The target is a ferritin-like domain-containing protein from a Deltaproteobacteria bacterium.

Target sequence: MLLTREEITLHFGAPRFSIAHERDVVLRALSHLFYGEVGAVKIGQWVTKAPDLEGMLEIVKQTRDETRHAGIFRRLLQRYDAAPDAALISDLDQLHGVISHTWEEMLFESMVVGEGLALVLLYLYHDVIADPPIRRGLRRVIRDEESHVDYGERKIMEYLARQPALRERLLTLQEALIRRYSSVVTDVTPADALEEMIAGFPMAAIQMHLTRLQRMGLL

Starting binder: KRRKRAKKVREVIEQFFKNFKEIVRKLMERVEGSKSTDPAKKKKILRRLRKALKDIDRREDREEEEFDKGKDRDMRDDDDDDDDRDDD

Co-folded model of the target and the binder:
Amino acid sequence: MLLTREEITLHFGAPRFSIAHERDVVLRALSHLFYGEVGAVKIGQWVTKAPDLEGMLEIVKQTRDETRHAGIFRRLLQRYDAAPDAALISDLDQLHGVISHTWEEMLFESMVVGEGLALVLLYLYHDVIADPPIRRGLRRVIRDEESHVDYGERKIMEYLARQPALRERLLTLQEALIRRYSSVVTDVTPADALEEMIAGFPMAAIQMHLTRLQRMGLL
Amino acid sequence: KRRKRAKKVREVIEQFFKNFKEIVRKLMERVEGSKSTDPAKKKKILRRLRKALKDIDRREDREEEEFDKGKDRDMRDDDDDDDDRDDD
């Protein structure tokens, strides 16, 4: 069963950023989201390594979803007379290297840890950005990303029931992943959005990620 | 067997919180070093980051206390069935 933001009462306060007043901050957020979605398409490399048809079709679905989301963010940037900021491409490289060697590890790395933490960022941007077109786009993306995490949680719990040794491997993997993601948070934070994301994001990420691992039986 | 797993889980929890506290500390260093951030805004951000660090410490203490409570219950429940200790 998917862990929801409402279950842990995860909110980031009233909207207080807008294109009209904090243009550069909002556009930077959209650019980061765009490159995040482009990088997430790399999960498609795993379609032939799925253990069954269900897994193959899920990878196909998620690859299509990520491509659609990149389009959403690109069109939002265009709406506000902007393009994705190429200076952020190095952040993409840090986010989307896959360190897993097996299907089970990849699902955990990508769908539970990566997508789970990305959801927190999406919730943050949705709550603090006031522009209605951006909020609508974020809600569409959030719903799909919640579906991806739900799949990952469910499958990992199935695998843990059959593979006791998997637990220790996944705990080691999540430690490495959290270290990787720490530098991205510090690199992508604009000064004006820093207060909301820096003050609220780490604790929210802890709440979400820790609770998810506990519910999955990993902790 | 149960003790080895419990020790490993506690180590993972400790490292988990260490990593997130390091994230907050790195953000504080970047804010302190920023030349472009207005001094009043910098002070406000650092105050929020210090609060976040304290909140993370409090959450860590709660999680460790809850883990230790569960461990004590498990040891009490296993007194009659602790074959690992009897095999020694």

Every structure and binding outcome here is computed rather than measured.

The first mutant changes the binder's threonine 37 to phenylalanine, and its predicted affinity falls. Thr37 sits in a loop and only grazes the target's Ala191. A large ring may be hard to accommodate there, but the mutant cannot be placed reliably on the target, so the cause is uncertain. The starting binder remains the working design.

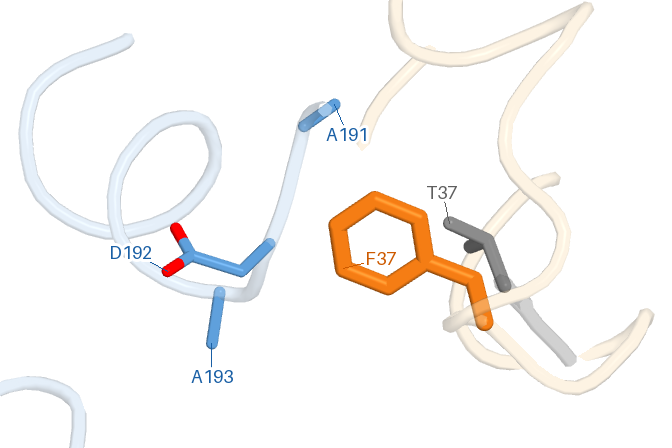
Threonine 37 to phenylalanine near the target's Ala191, Asp192 and Ala193, with the old side chain gray, the new one orange and target residues blue. Here and below, any dashes link polar atoms that lie close in one sampled model; only those that persist from model to model count as bonds in the text.

As for lysine 26 to tryptophan, the binder is predicted to bind worse. Lys26, on the first helix, lightly brushes the target's Ser182 and Thr186. No dependable complex emerges, though a flexible, charged side chain plausibly suits this polar patch better than a rigid indole.

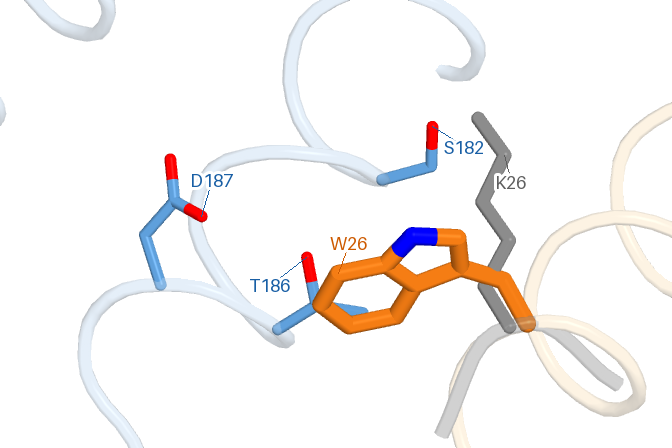
Lysine 26 to tryptophan, overlaid on the earlier pose, with the target's Ser182, Thr186 and Asp187.

Pairing phenylalanine 17 to tyrosine with glutamate 63 to alanine gives a predicted loss of affinity. Phe17, on the first helix, lies against the target's Ile206 and Leu210. Glu63, on the second, touches that leucine and hydrogen-bonds to the target's Gln214. The mutant's binding mode is unresolved, and either the added hydroxyl or the missing carboxylate could be responsible.

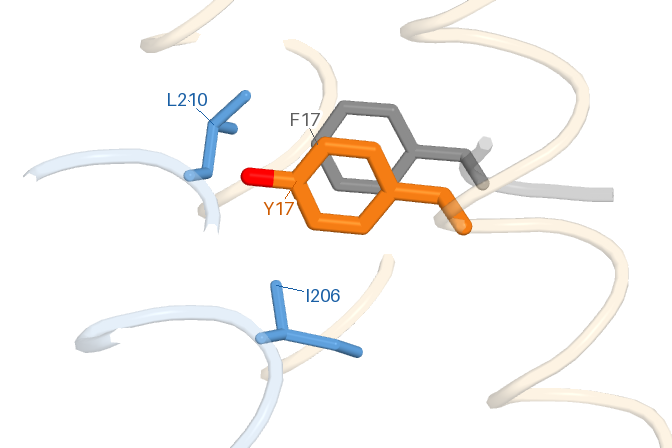
Phenylalanine 17 to tyrosine beside the target's Ile206 and Leu210.

Changing only phenylalanine 17 to valine makes the binder bind worse in the prediction, with no convincing placement. Valine is still hydrophobic, so greasiness alone seems insufficient. The ring's reach is probably needed to cover the target's Ile206 and Leu210.

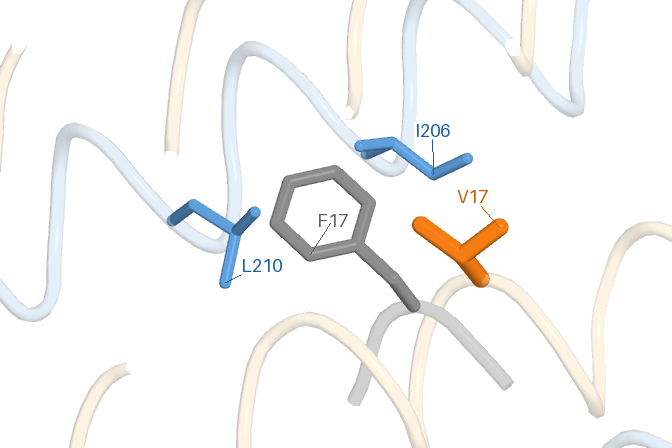
Phenylalanine 17 to valine with the target's Ile206 and Leu210.

The next edit is valine 24 to serine, and computed affinity drops. Val24, on the first helix, rests on the target's Pro202. The mutant's position is uncertain, but serine offers less nonpolar surface, and a proline ring gives its hydroxyl no partner.

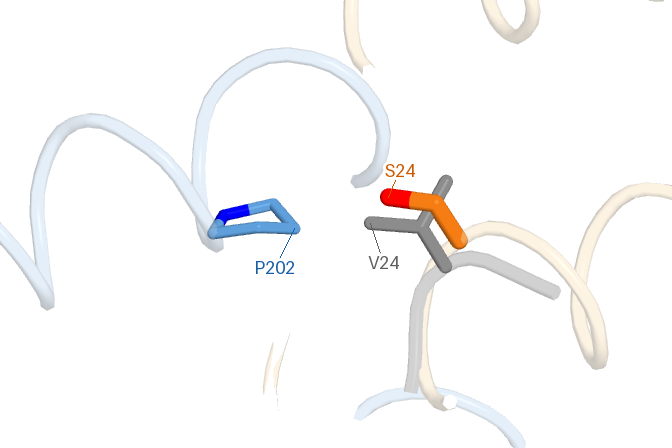
Valine 24 to serine next to the target's Pro202.

With arginine 48 to methionine, the binder is expected to bind about as well as before. Arg48, on the second helix, sits near the like-charged Arg16 of the target. Methionine removes that pairing and touches the target's Ala199, yet brings no clear benefit, suggesting that the repulsion costs little. The working design keeps its arginine.

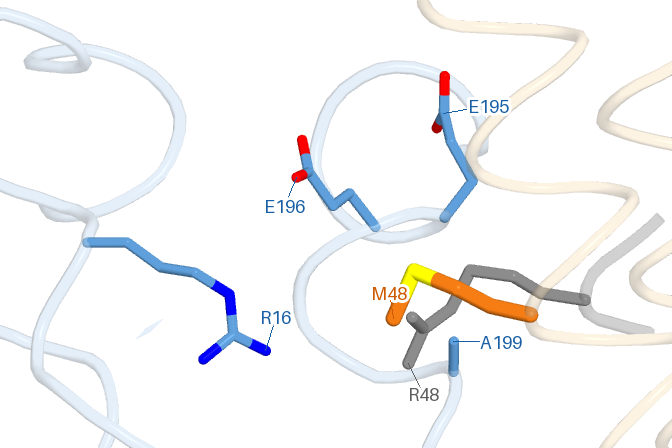
Arginine 48 to methionine among the target's Arg16, Glu195, Glu196 and Ala199.

Phenylalanine 17 to glutamine plus arginine 59 to threonine yields a predicted affinity loss. The first edit puts a polar amide where the ring met the target's Ile206 and Leu210. The second shortens a second-helix side chain that leaned on the target's Met203. Both could cost packing, but there is no trustworthy complex and the effects cannot be separated.

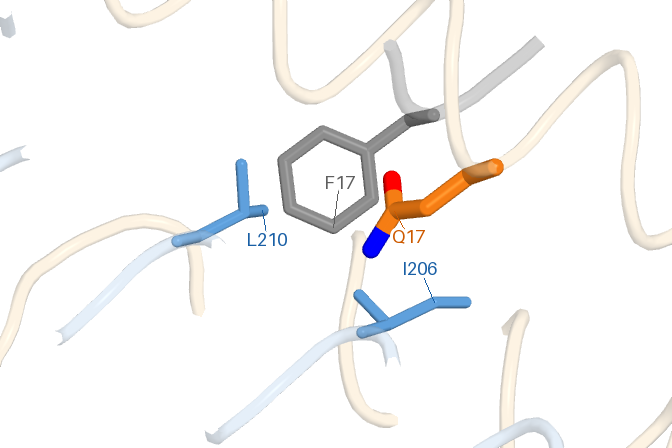
Phenylalanine 17 to glutamine facing the target's Ile206 and Leu210.

Together, phenylalanine 20 to leucine and leucine 27 to valine weaken modelled binding. On the first helix, Phe20 nestles among the target's Ile178, Pro202, Ala205 and Ile206, while Leu27 meets the target's Thr186. Both replacements are smaller and may leave gaps, although the mutant's placement is too doubtful to show this.

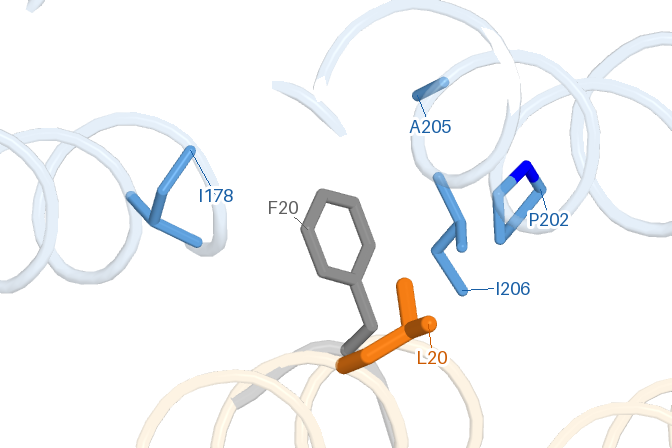
Phenylalanine 20 to leucine, overlaid on the earlier pose, with the target's Ile178, Pro202, Ala205 and Ile206.

When the edit is glutamine 15 to asparagine, predicted affinity holds steady. Either amide on the first helix touches the target's Glu175, so losing one methylene apparently matters little. The edit is not kept.

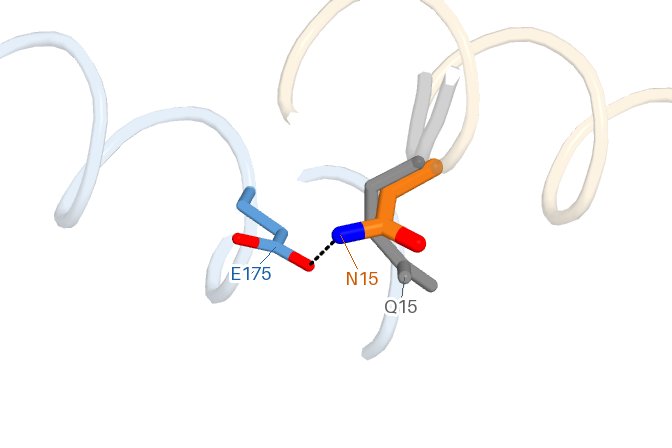
Glutamine 15 to asparagine beside the target's Glu175.

As for phenylalanine 17 to arginine with valine 24 to alanine, the binder ends up with weaker predicted binding and no well-defined position. A charge is a poor match for the target's Ile206 and Leu210, and alanine has less surface to offer the target's Pro202. Either edit could account for the result.

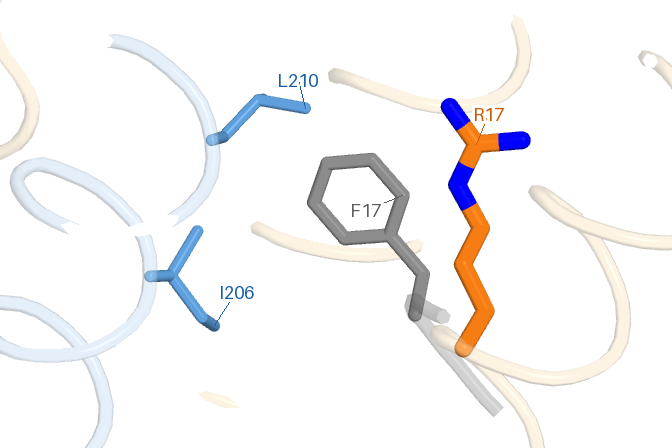
Phenylalanine 17 to arginine, overlaid on the earlier pose, with the target's Ile206 and Leu210.

Glutamine 15 to arginine, combined with phenylalanine 16 to leucine, brings a large predicted gain. Arg15 keeps the contact with the target's Glu175 and adds a salt bridge that a neutral amide cannot make. Next door, Phe16 touched the target's Ile206, His209 and Leu210, whereas Leu16 retains only His209. Elsewhere, the binder's Thr37 reaches the target's Asp192, and the binder's Ile56 trades the target's Ile206 for Pro202.

The salt bridge is an attractive explanation, but the smaller leucine might also let the helices settle differently, and neither edit is tested alone. Both enter the working design.

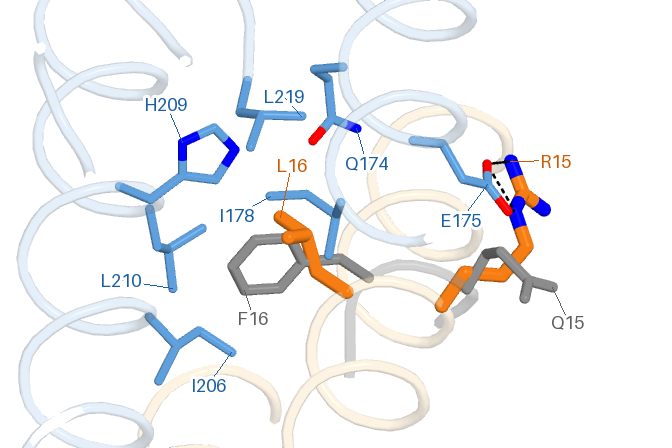
Glutamine 15 to arginine and phenylalanine 16 to leucine, with target residues including Glu175, Ile206, His209 and Leu210.

On this new background, valine 12 to leucine makes the binder bind worse by prediction. Val12, on the first helix, sits against the target's Leu171 and Leu219. Leucine keeps Leu171 but swaps Leu219 for the charged Glu168. Farther along, the binder's Leu16 and Leu27 lose the target's His209 and Val185, respectively, and the binder's Arg30 loses a hydrogen bond to the target's Val188 backbone. The extra bulk seems to disturb the fit along the helix, and valine stays.

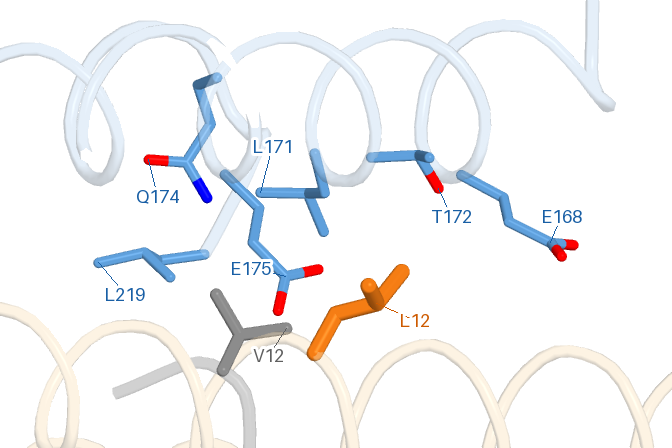
Valine 12 to leucine, with target residues including Glu168, Leu171 and Leu219.

The binder is next modified by isoleucine 56 to glutamine, and its predicted affinity falls sharply. Ile56, on the second helix, covers the target's Pro202 and Met203. The mutant gives no credible complex, plausibly because covering this nonpolar patch with an amide would leave its hydrogen-bonding groups unsatisfied.

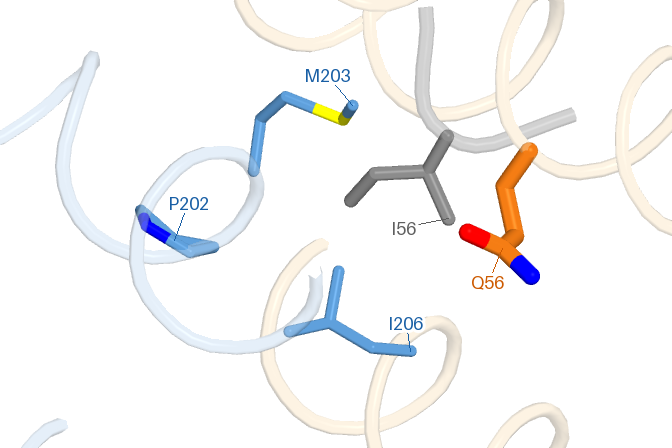
Isoleucine 56 to glutamine, overlaid on the earlier pose, with the target's Pro202, Met203 and Ile206.

With leucine 49 to tyrosine, the binder is predicted to bind far better. Leu49, on the second helix, touches the target's Ala199. Tyrosine preserves that contact and adds a hydrogen bond to the backbone of the target's Glu195, so it probably helps by supplying both packing and a polar anchor.

The first helix adjusts too. Its Lys26 leaves the target's Thr186 and hydrogen-bonds to the Ser182 backbone, while its Arg30 gains contact with the target's Thr189 and gives up the Val188 backbone bond. Tyr49 joins the working design.

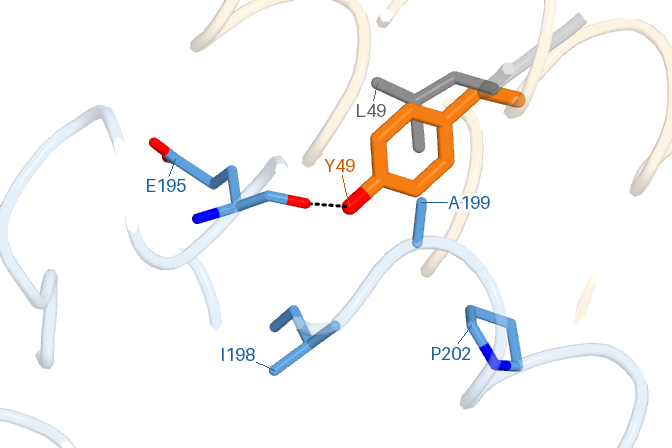
Leucine 49 to tyrosine with the target's Glu195, Ile198, Ala199 and Pro202.

Phenylalanine 20 to leucine, this time alone, gives a predicted loss. Leucine keeps the target's Ile178 and Ile206 but exchanges Ala205 for Leu210, and the whole binder shifts. The binder's Lys8 loses its salt bridge to the target's Glu168, and the binder's Val9 leaves the target's Leu219. New contacts with the target's Glu168 and Leu171, and the departure of the binder's Arg5 from the target's Arg167, evidently do not compensate. The ring appears to help hold the helix in register, and it stays.

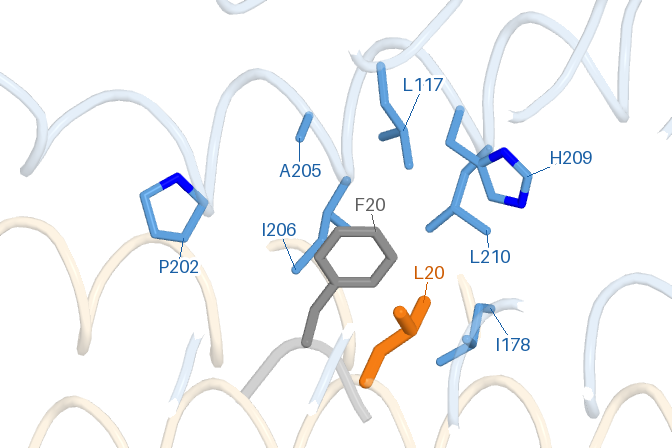
Phenylalanine 20 to leucine, with target residues including Ile178, Ala205, Ile206 and Leu210.

The best design overall carries glutamine 15 to arginine, phenylalanine 16 to leucine and leucine 49 to tyrosine. Its modelled interface is confident, and it is predicted to bind far better than the starting binder.

Final binder: KRRKRAKKVREVIERLFKNFKEIVRKLMERVEGSKSTDPAKKKKILRRYRKALKDIDRREDREEEEFDKGKDRDMRDDDDDDDDRDDD

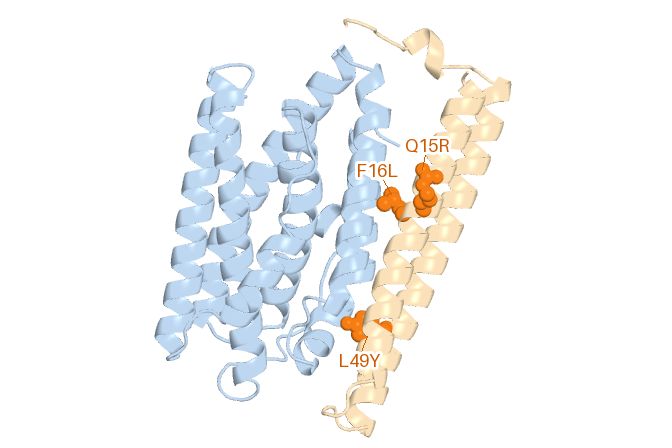
The final complex, with the target pale blue, the binder pale orange and the side chains that differ from the start as orange spheres.

For this target, the predictions favor a closely fitted hydrophobic center. On the binder, that means phenylalanines at 17 and 20 against the target's Ile178, Ala205, Ile206 and Leu210, with Val24 and Ile56 covering the patch around the target's Pro202 and Met203. Compact Val12 suits the target's Leu171 and Leu219.

Around that center, they favor side chains that reach polar partners: Tyr49 for the target's Glu195 backbone, and Arg15 for the target's Glu175, supported only in combination with Leu16. Binder position 48 tolerates either arginine or methionine. The predictions argue against shrinking the two phenylalanines, putting polar groups at 24 or 56, lengthening Val12 to leucine, or adding bulky aromatics at 26 and 37.